# Mutating a nanobody against a DUF4258 protein

The nanobody covers a surface of helices and neighbouring strands on the DUF4258 domain-containing protein of a Micrarchaeota archaeon, where hydrophobic side chains lie among charged ones. All structures and binding outcomes here are computed, and none was measured.

Target sequence: MRLSKGELELVFSLHAVFRAEERGIDGRTLKAVVATGSFEKFGKNGLKIVKQTRDGRIVLVCRFLKPGLVKILTVEKAD

Starting nanobody: QVQLQESGGGLVQAGGSLRLSCAASGNIYRIQAMGWYRQAPGKEREFVASINRYGDTDYADSVKGRFTISRDNAKNTVYLQMNSLKPEDTAVYYCAVLARLSPGSPFESLYWGQGTQVTVSS

Residues are numbered sequentially along each chain, without an antibody numbering scheme. Each step mutates the parent, the best nanobody so far, in its binding loops (CDRs) or their edges.

## Step 1: Y to E at position 54

What happens when an acid replaces this CDR2 aromatic residue?

Result: Predicted binding is about the same, and the parent stays. Y54 lies against target R2 and hydrogen-bonds to it, whereas glutamate only grazes it, suggesting that this bond is dispensable.

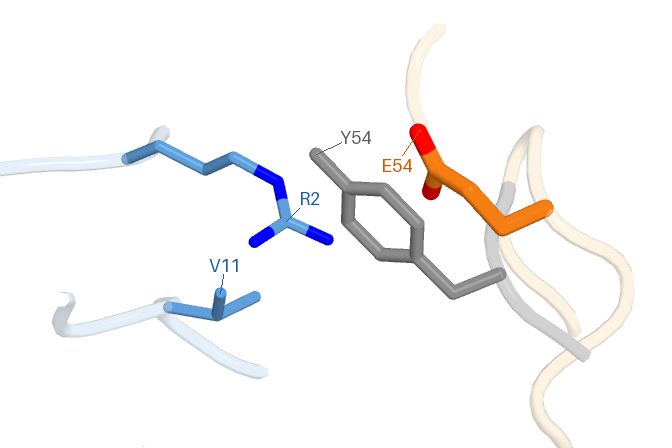
Y to E at position 54, with the old side chain gray, the new one orange, and target R2 and V11 blue. These views use one predicted model apiece and draw its polar contacts as dashes; the text follows the consensus of the predictions, so the two can differ.

## Step 2: A to W at position 33

How does a large ring fare in CDR1?

Result: It scores far below the parent. A33 rests against target L14, and the variant cannot be placed reliably, probably because tryptophan lacks room.

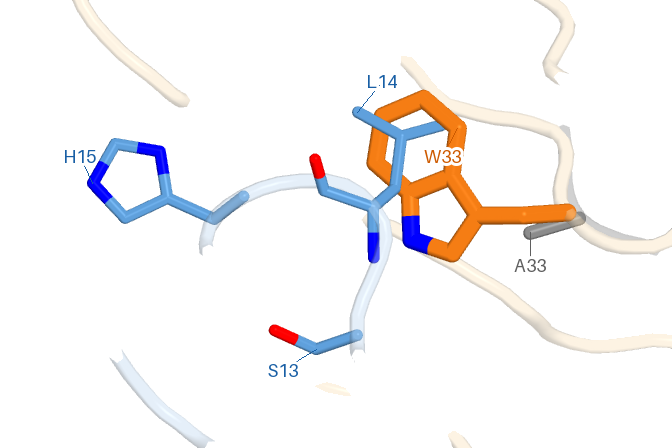
A to W at position 33, overlaid on the parent's pose, with target S13, L14 and H15.

## Step 3: S to L at position 50 and N to I at position 52

What follows from making these CDR2 residues hydrophobic?

Result: Predicted binding is far weaker. In the parent, S50 touches target L14 and N52 has no steady partner. The variant has no dependable pose, and neither mutation can be blamed alone.

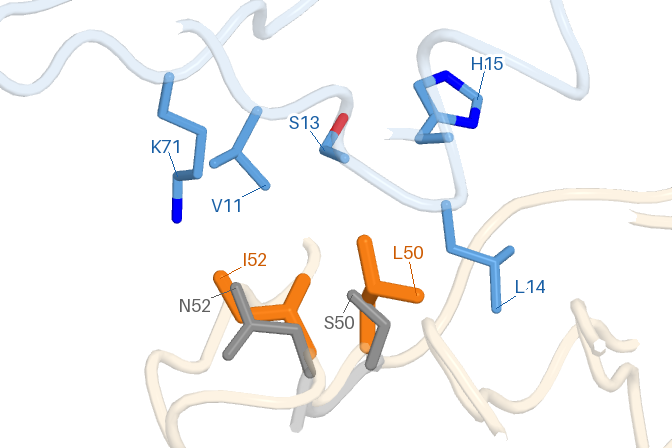
S to L at position 50 and N to I at position 52, overlaid on the parent's pose, with target V11, S13, L14, H15 and K71.

## Step 4: R to N at position 53 and L to I at position 110

What if CDR2 loses a charge while a CDR3 side chain changes shape?

Result: The modelled interaction gets stronger, and this variant becomes the parent. N53 removes a positive charge near target R2. I110 keeps leucine's contacts with target L14, F18 and E21 and adds V17. Elsewhere, binder D56 gains a salt bridge to target K71. Less repulsion and better packing may both contribute, but the mutations are not separated.

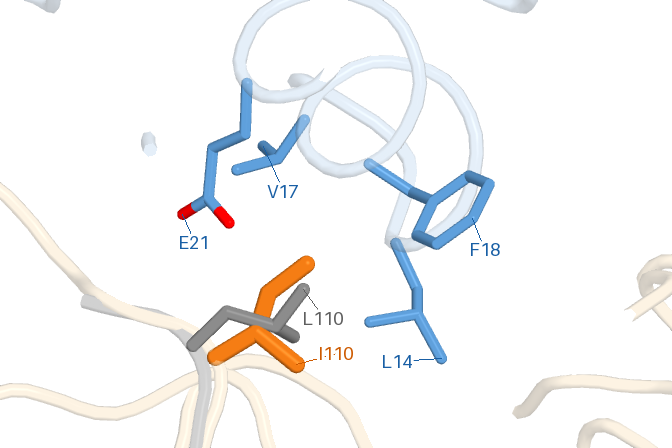
L to I at position 110, with target L14, V17, F18 and E21.

## Step 5: Y to L at position 54 and I to V at position 110

How do smaller side chains in CDR2 and CDR3 compare?

Result: The pair is predicted to be tolerated, scoring about level with the parent, which stays. L54 loses tyrosine's contacts with target R2 and V11. V110 keeps isoleucine's partners and adds a backbone hydrogen bond to target E21, so losses and gains may cancel.

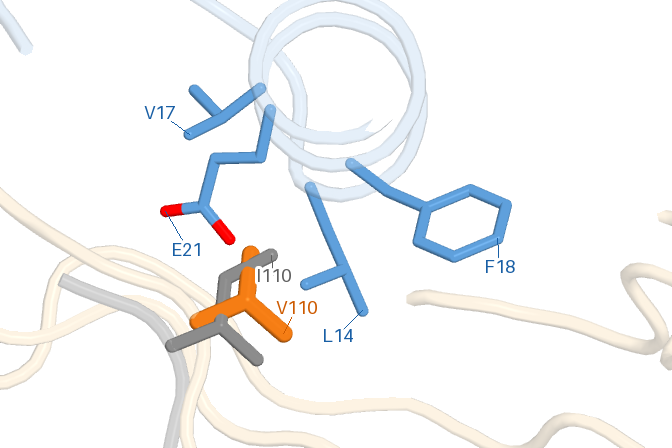
I to V at position 110, with target L14, V17, F18 and E21.

## Step 6: Q to Y at position 32

What does an aromatic ring do at this CDR1 site?

Result: Predicted binding hardly changes, and the parent is kept. Q32 only brushes target M1 and V11, and tyrosine finds no lasting contact.

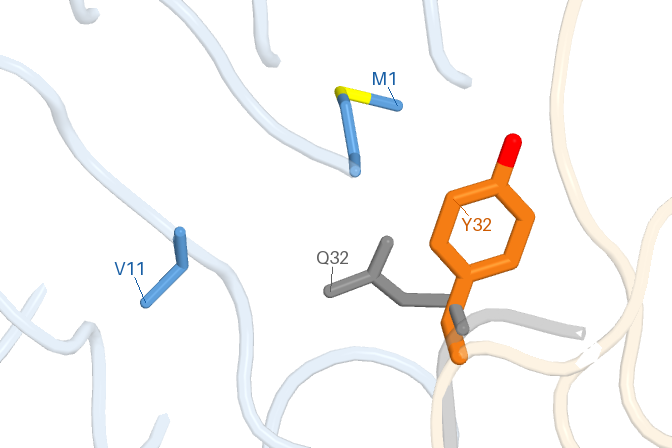
Q to Y at position 32, with target M1 and V11.

## Step 7: G to M at position 35

What if this CDR1 glycine gains a long, flexible side chain?

Result: The mutation is predicted to be severely damaging. G35 sits just within reach of target L14, and methionine leaves no reliable bound arrangement, suggesting crowding.

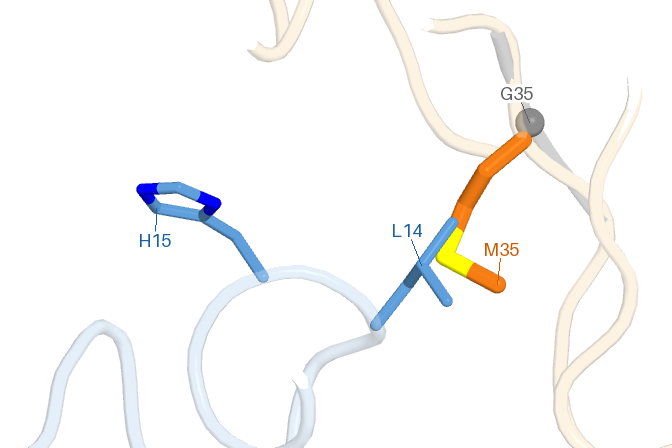
G to M at position 35, overlaid on the parent's pose, with target L14 and H15.

## Step 8: D to G at position 56

How does removing this CDR2 side chain affect the design?

Result: The variant is predicted to bind worse. Glycine gives up the packing and salt bridge between D56 and target K71, so that charge pairing appears useful.

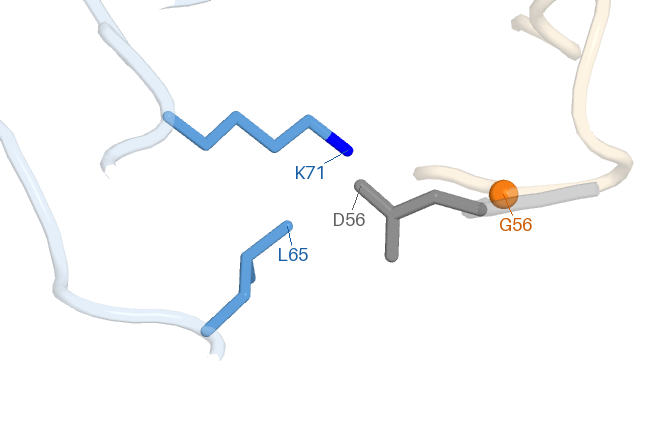
D to G at position 56, with target L65 and K71.

## Step 9: S to E at position 50

What comes of a longer, acidic residue here in CDR2?

Result: It scores above the parent and is carried forward. Where serine simply touches target L14, glutamate also meets S13 and hydrogen-bonds to the backbone of L14 and H15. These residues begin a helix, where free backbone NH groups plausibly suit a carboxylate. Binder D56 and D58 also gain salt bridges to target R63.

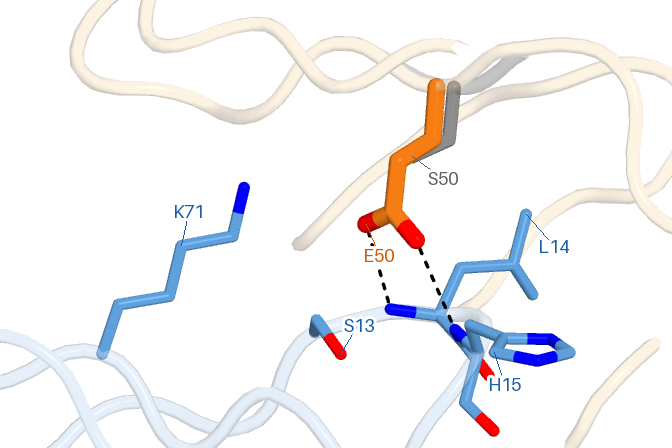
S to E at position 50, with target S13, L14, H15 and K71.

## Step 10: E to P at position 108

How does proline fare in CDR3?

Result: Predicted binding is stronger, making this the new parent. Proline loses glutamate's hydrogen bond to the backbone of target M1 but still touches that residue. Neighbouring binder F107 gains target F12 and V17 while leaving R28. A stiffer loop may seat its ring better.

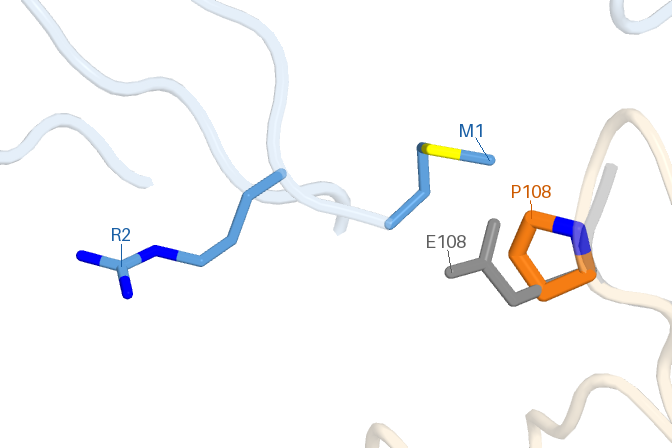
E to P at position 108, with target M1 and R2.

## Step 11: Y to Q at position 54 and A to F at position 96

What if CDR2 loses a ring and CDR3 gains one?

Result: The modelled interaction gets far weaker, with no trustworthy pose. In the parent, Y54 contacts target R2, V11 and L69, and A96 meets target L14. Earlier tolerance at position 54 points toward crowding by F96, though this step does not isolate it.

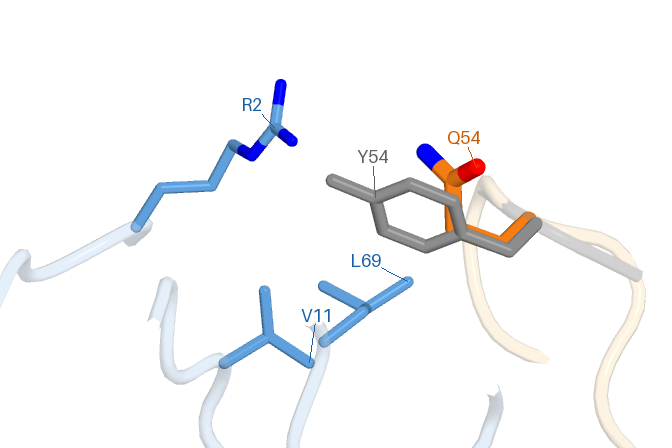
Y to Q at position 54, overlaid on the parent's pose, with target R2, V11 and L69.

## Step 12: A to L at position 96

What does leucine alone do at this CDR3 position?

Result: The variant scores below the parent. Like alanine, leucine contacts target L14, but binder I110 loses its own contact there, perhaps displaced by the extra bulk.

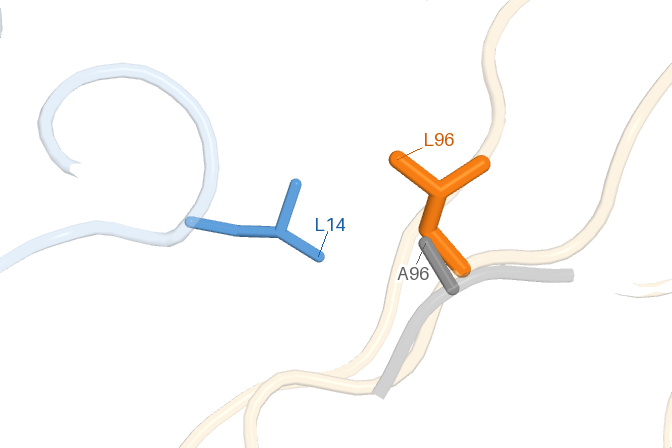
A to L at position 96, with target L14.

## Step 13: A to I at position 33

How does a branched side chain compare with this CDR1 alanine?

Result: It is predicted to bind far worse. Alanine now only skims target L14, while isoleucine presses against S13 and L14. However, binder A96 loses target L14, and binder Y54 loses target V11 and L69, suggesting that the added volume shifts the interface.

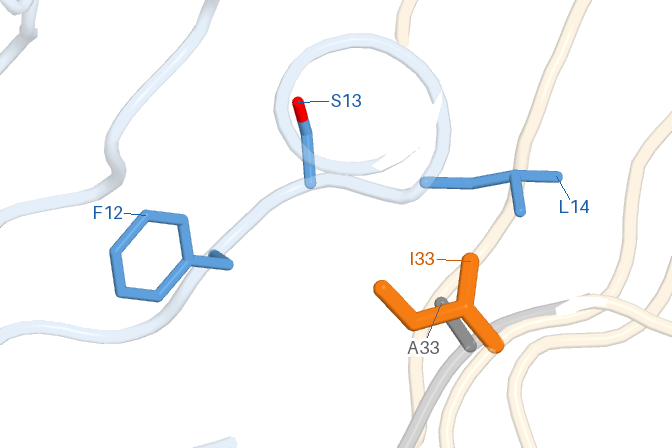
A to I at position 33, with target F12, S13 and L14.

## Step 14: F to E at position 107

What happens when this CDR3 ring becomes an acid?

Result: Predicted binding is weaker. F107 nestles among target F12, V17, G27, L30 and K31. Glutamate offers only a salt bridge to K31, apparently too little to replace the hydrophobic packing.

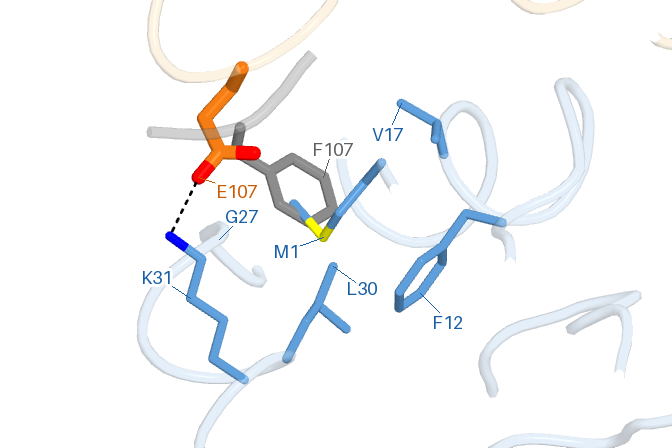
F to E at position 107, with target M1, F12, V17, G27, L30 and K31.

## Step 15: G to I at position 35

How does isoleucine fare in place of this CDR1 glycine?

Result: It scores far below the parent. Glycine's faint contact with target L14 gives way to an uncertain pose, as with methionine, again implying too little space.

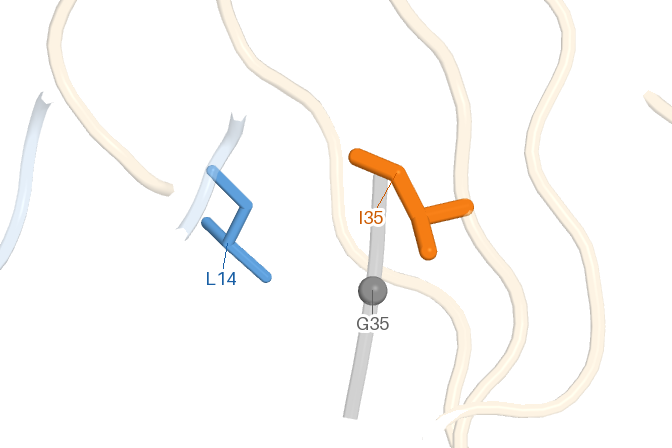
G to I at position 35, overlaid on the parent's pose, with target L14.

## Step 16: L to W at position 98

What does a broader hydrophobic side chain do in CDR3?

Result: The mutation is predicted to be damaging. Tryptophan keeps leucine's contacts with target L14 and V17 and adds M1, F12 and S13. Yet binder Y54 loses target V11 and L69, and binder R100 approaches the similarly charged target K31. These costs may outweigh the added contacts.

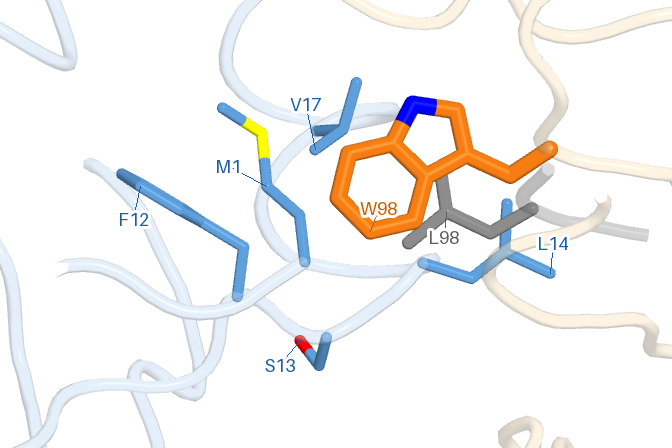
L to W at position 98, with target M1, F12, S13, L14 and V17.

## Step 17: T to I at position 57

What if this CDR2 threonine becomes nonpolar?

Result: The modelled interaction is essentially unchanged, and the parent stays. T57 scarcely reaches target R63 and K71, and isoleucine has no steady partner, so little seems at stake.

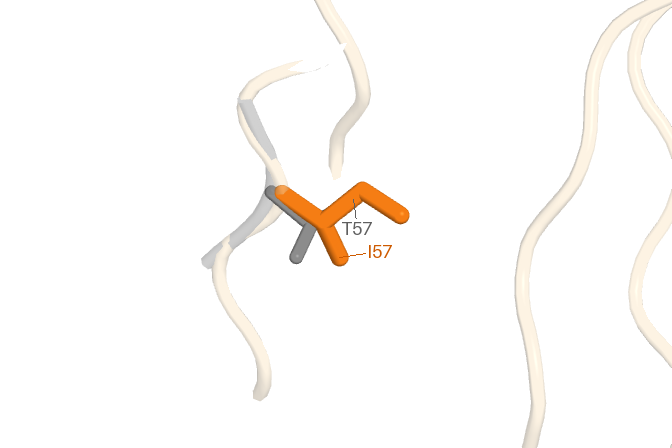
T to I at position 57, with no target residue close enough to draw.

## The resulting design

The best design comes from step 10 and is predicted to bind far better than the start. It carries R to N at position 53, L to I at position 110, S to E at position 50 and E to P at position 108.

Final nanobody: QVQLQESGGGLVQAGGSLRLSCAASGNIYRIQAMGWYRQAPGKEREFVAEINNYGDTDYADSVKGRFTISRDNAKNTVYLQMNSLKPEDTAVYYCAVLARLSPGSPFPSIYWGQGTQVTVSS

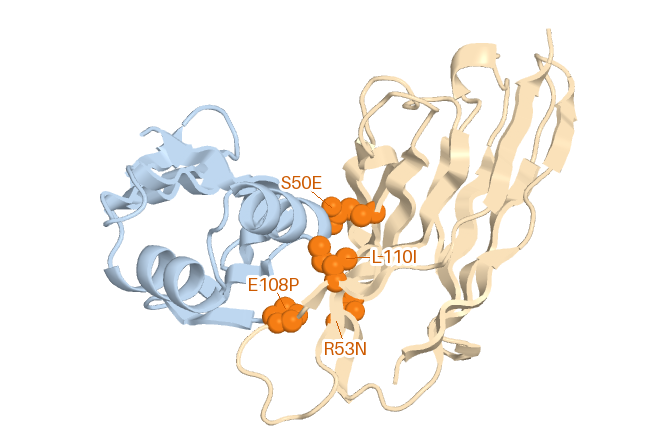
The final complex, with the target pale blue, the binder pale orange and the mutated side chains as orange spheres.

## What this target wants from a binder

The predictions favor hydrophobic cover for target L14, V17 and F18, shared among binder Y37, L98, I110 and W112. They also favor aromatic F107 against the patch around target F12 and L30, with proline following it in the loop. Acids suit the polar sites: binder E50 meets the backbone of target L14 and H15, while binder D56 and D58 pair with target R63 and K71.

Binder positions 32, 54 and 57 appear more forgiving. Near target L14, the predictions favor keeping binder A33, G35 and A96 small. They argue against tryptophan at 98, glutamate at 107, glycine at 56 and, less certainly, a positive charge at 53 beside target R2.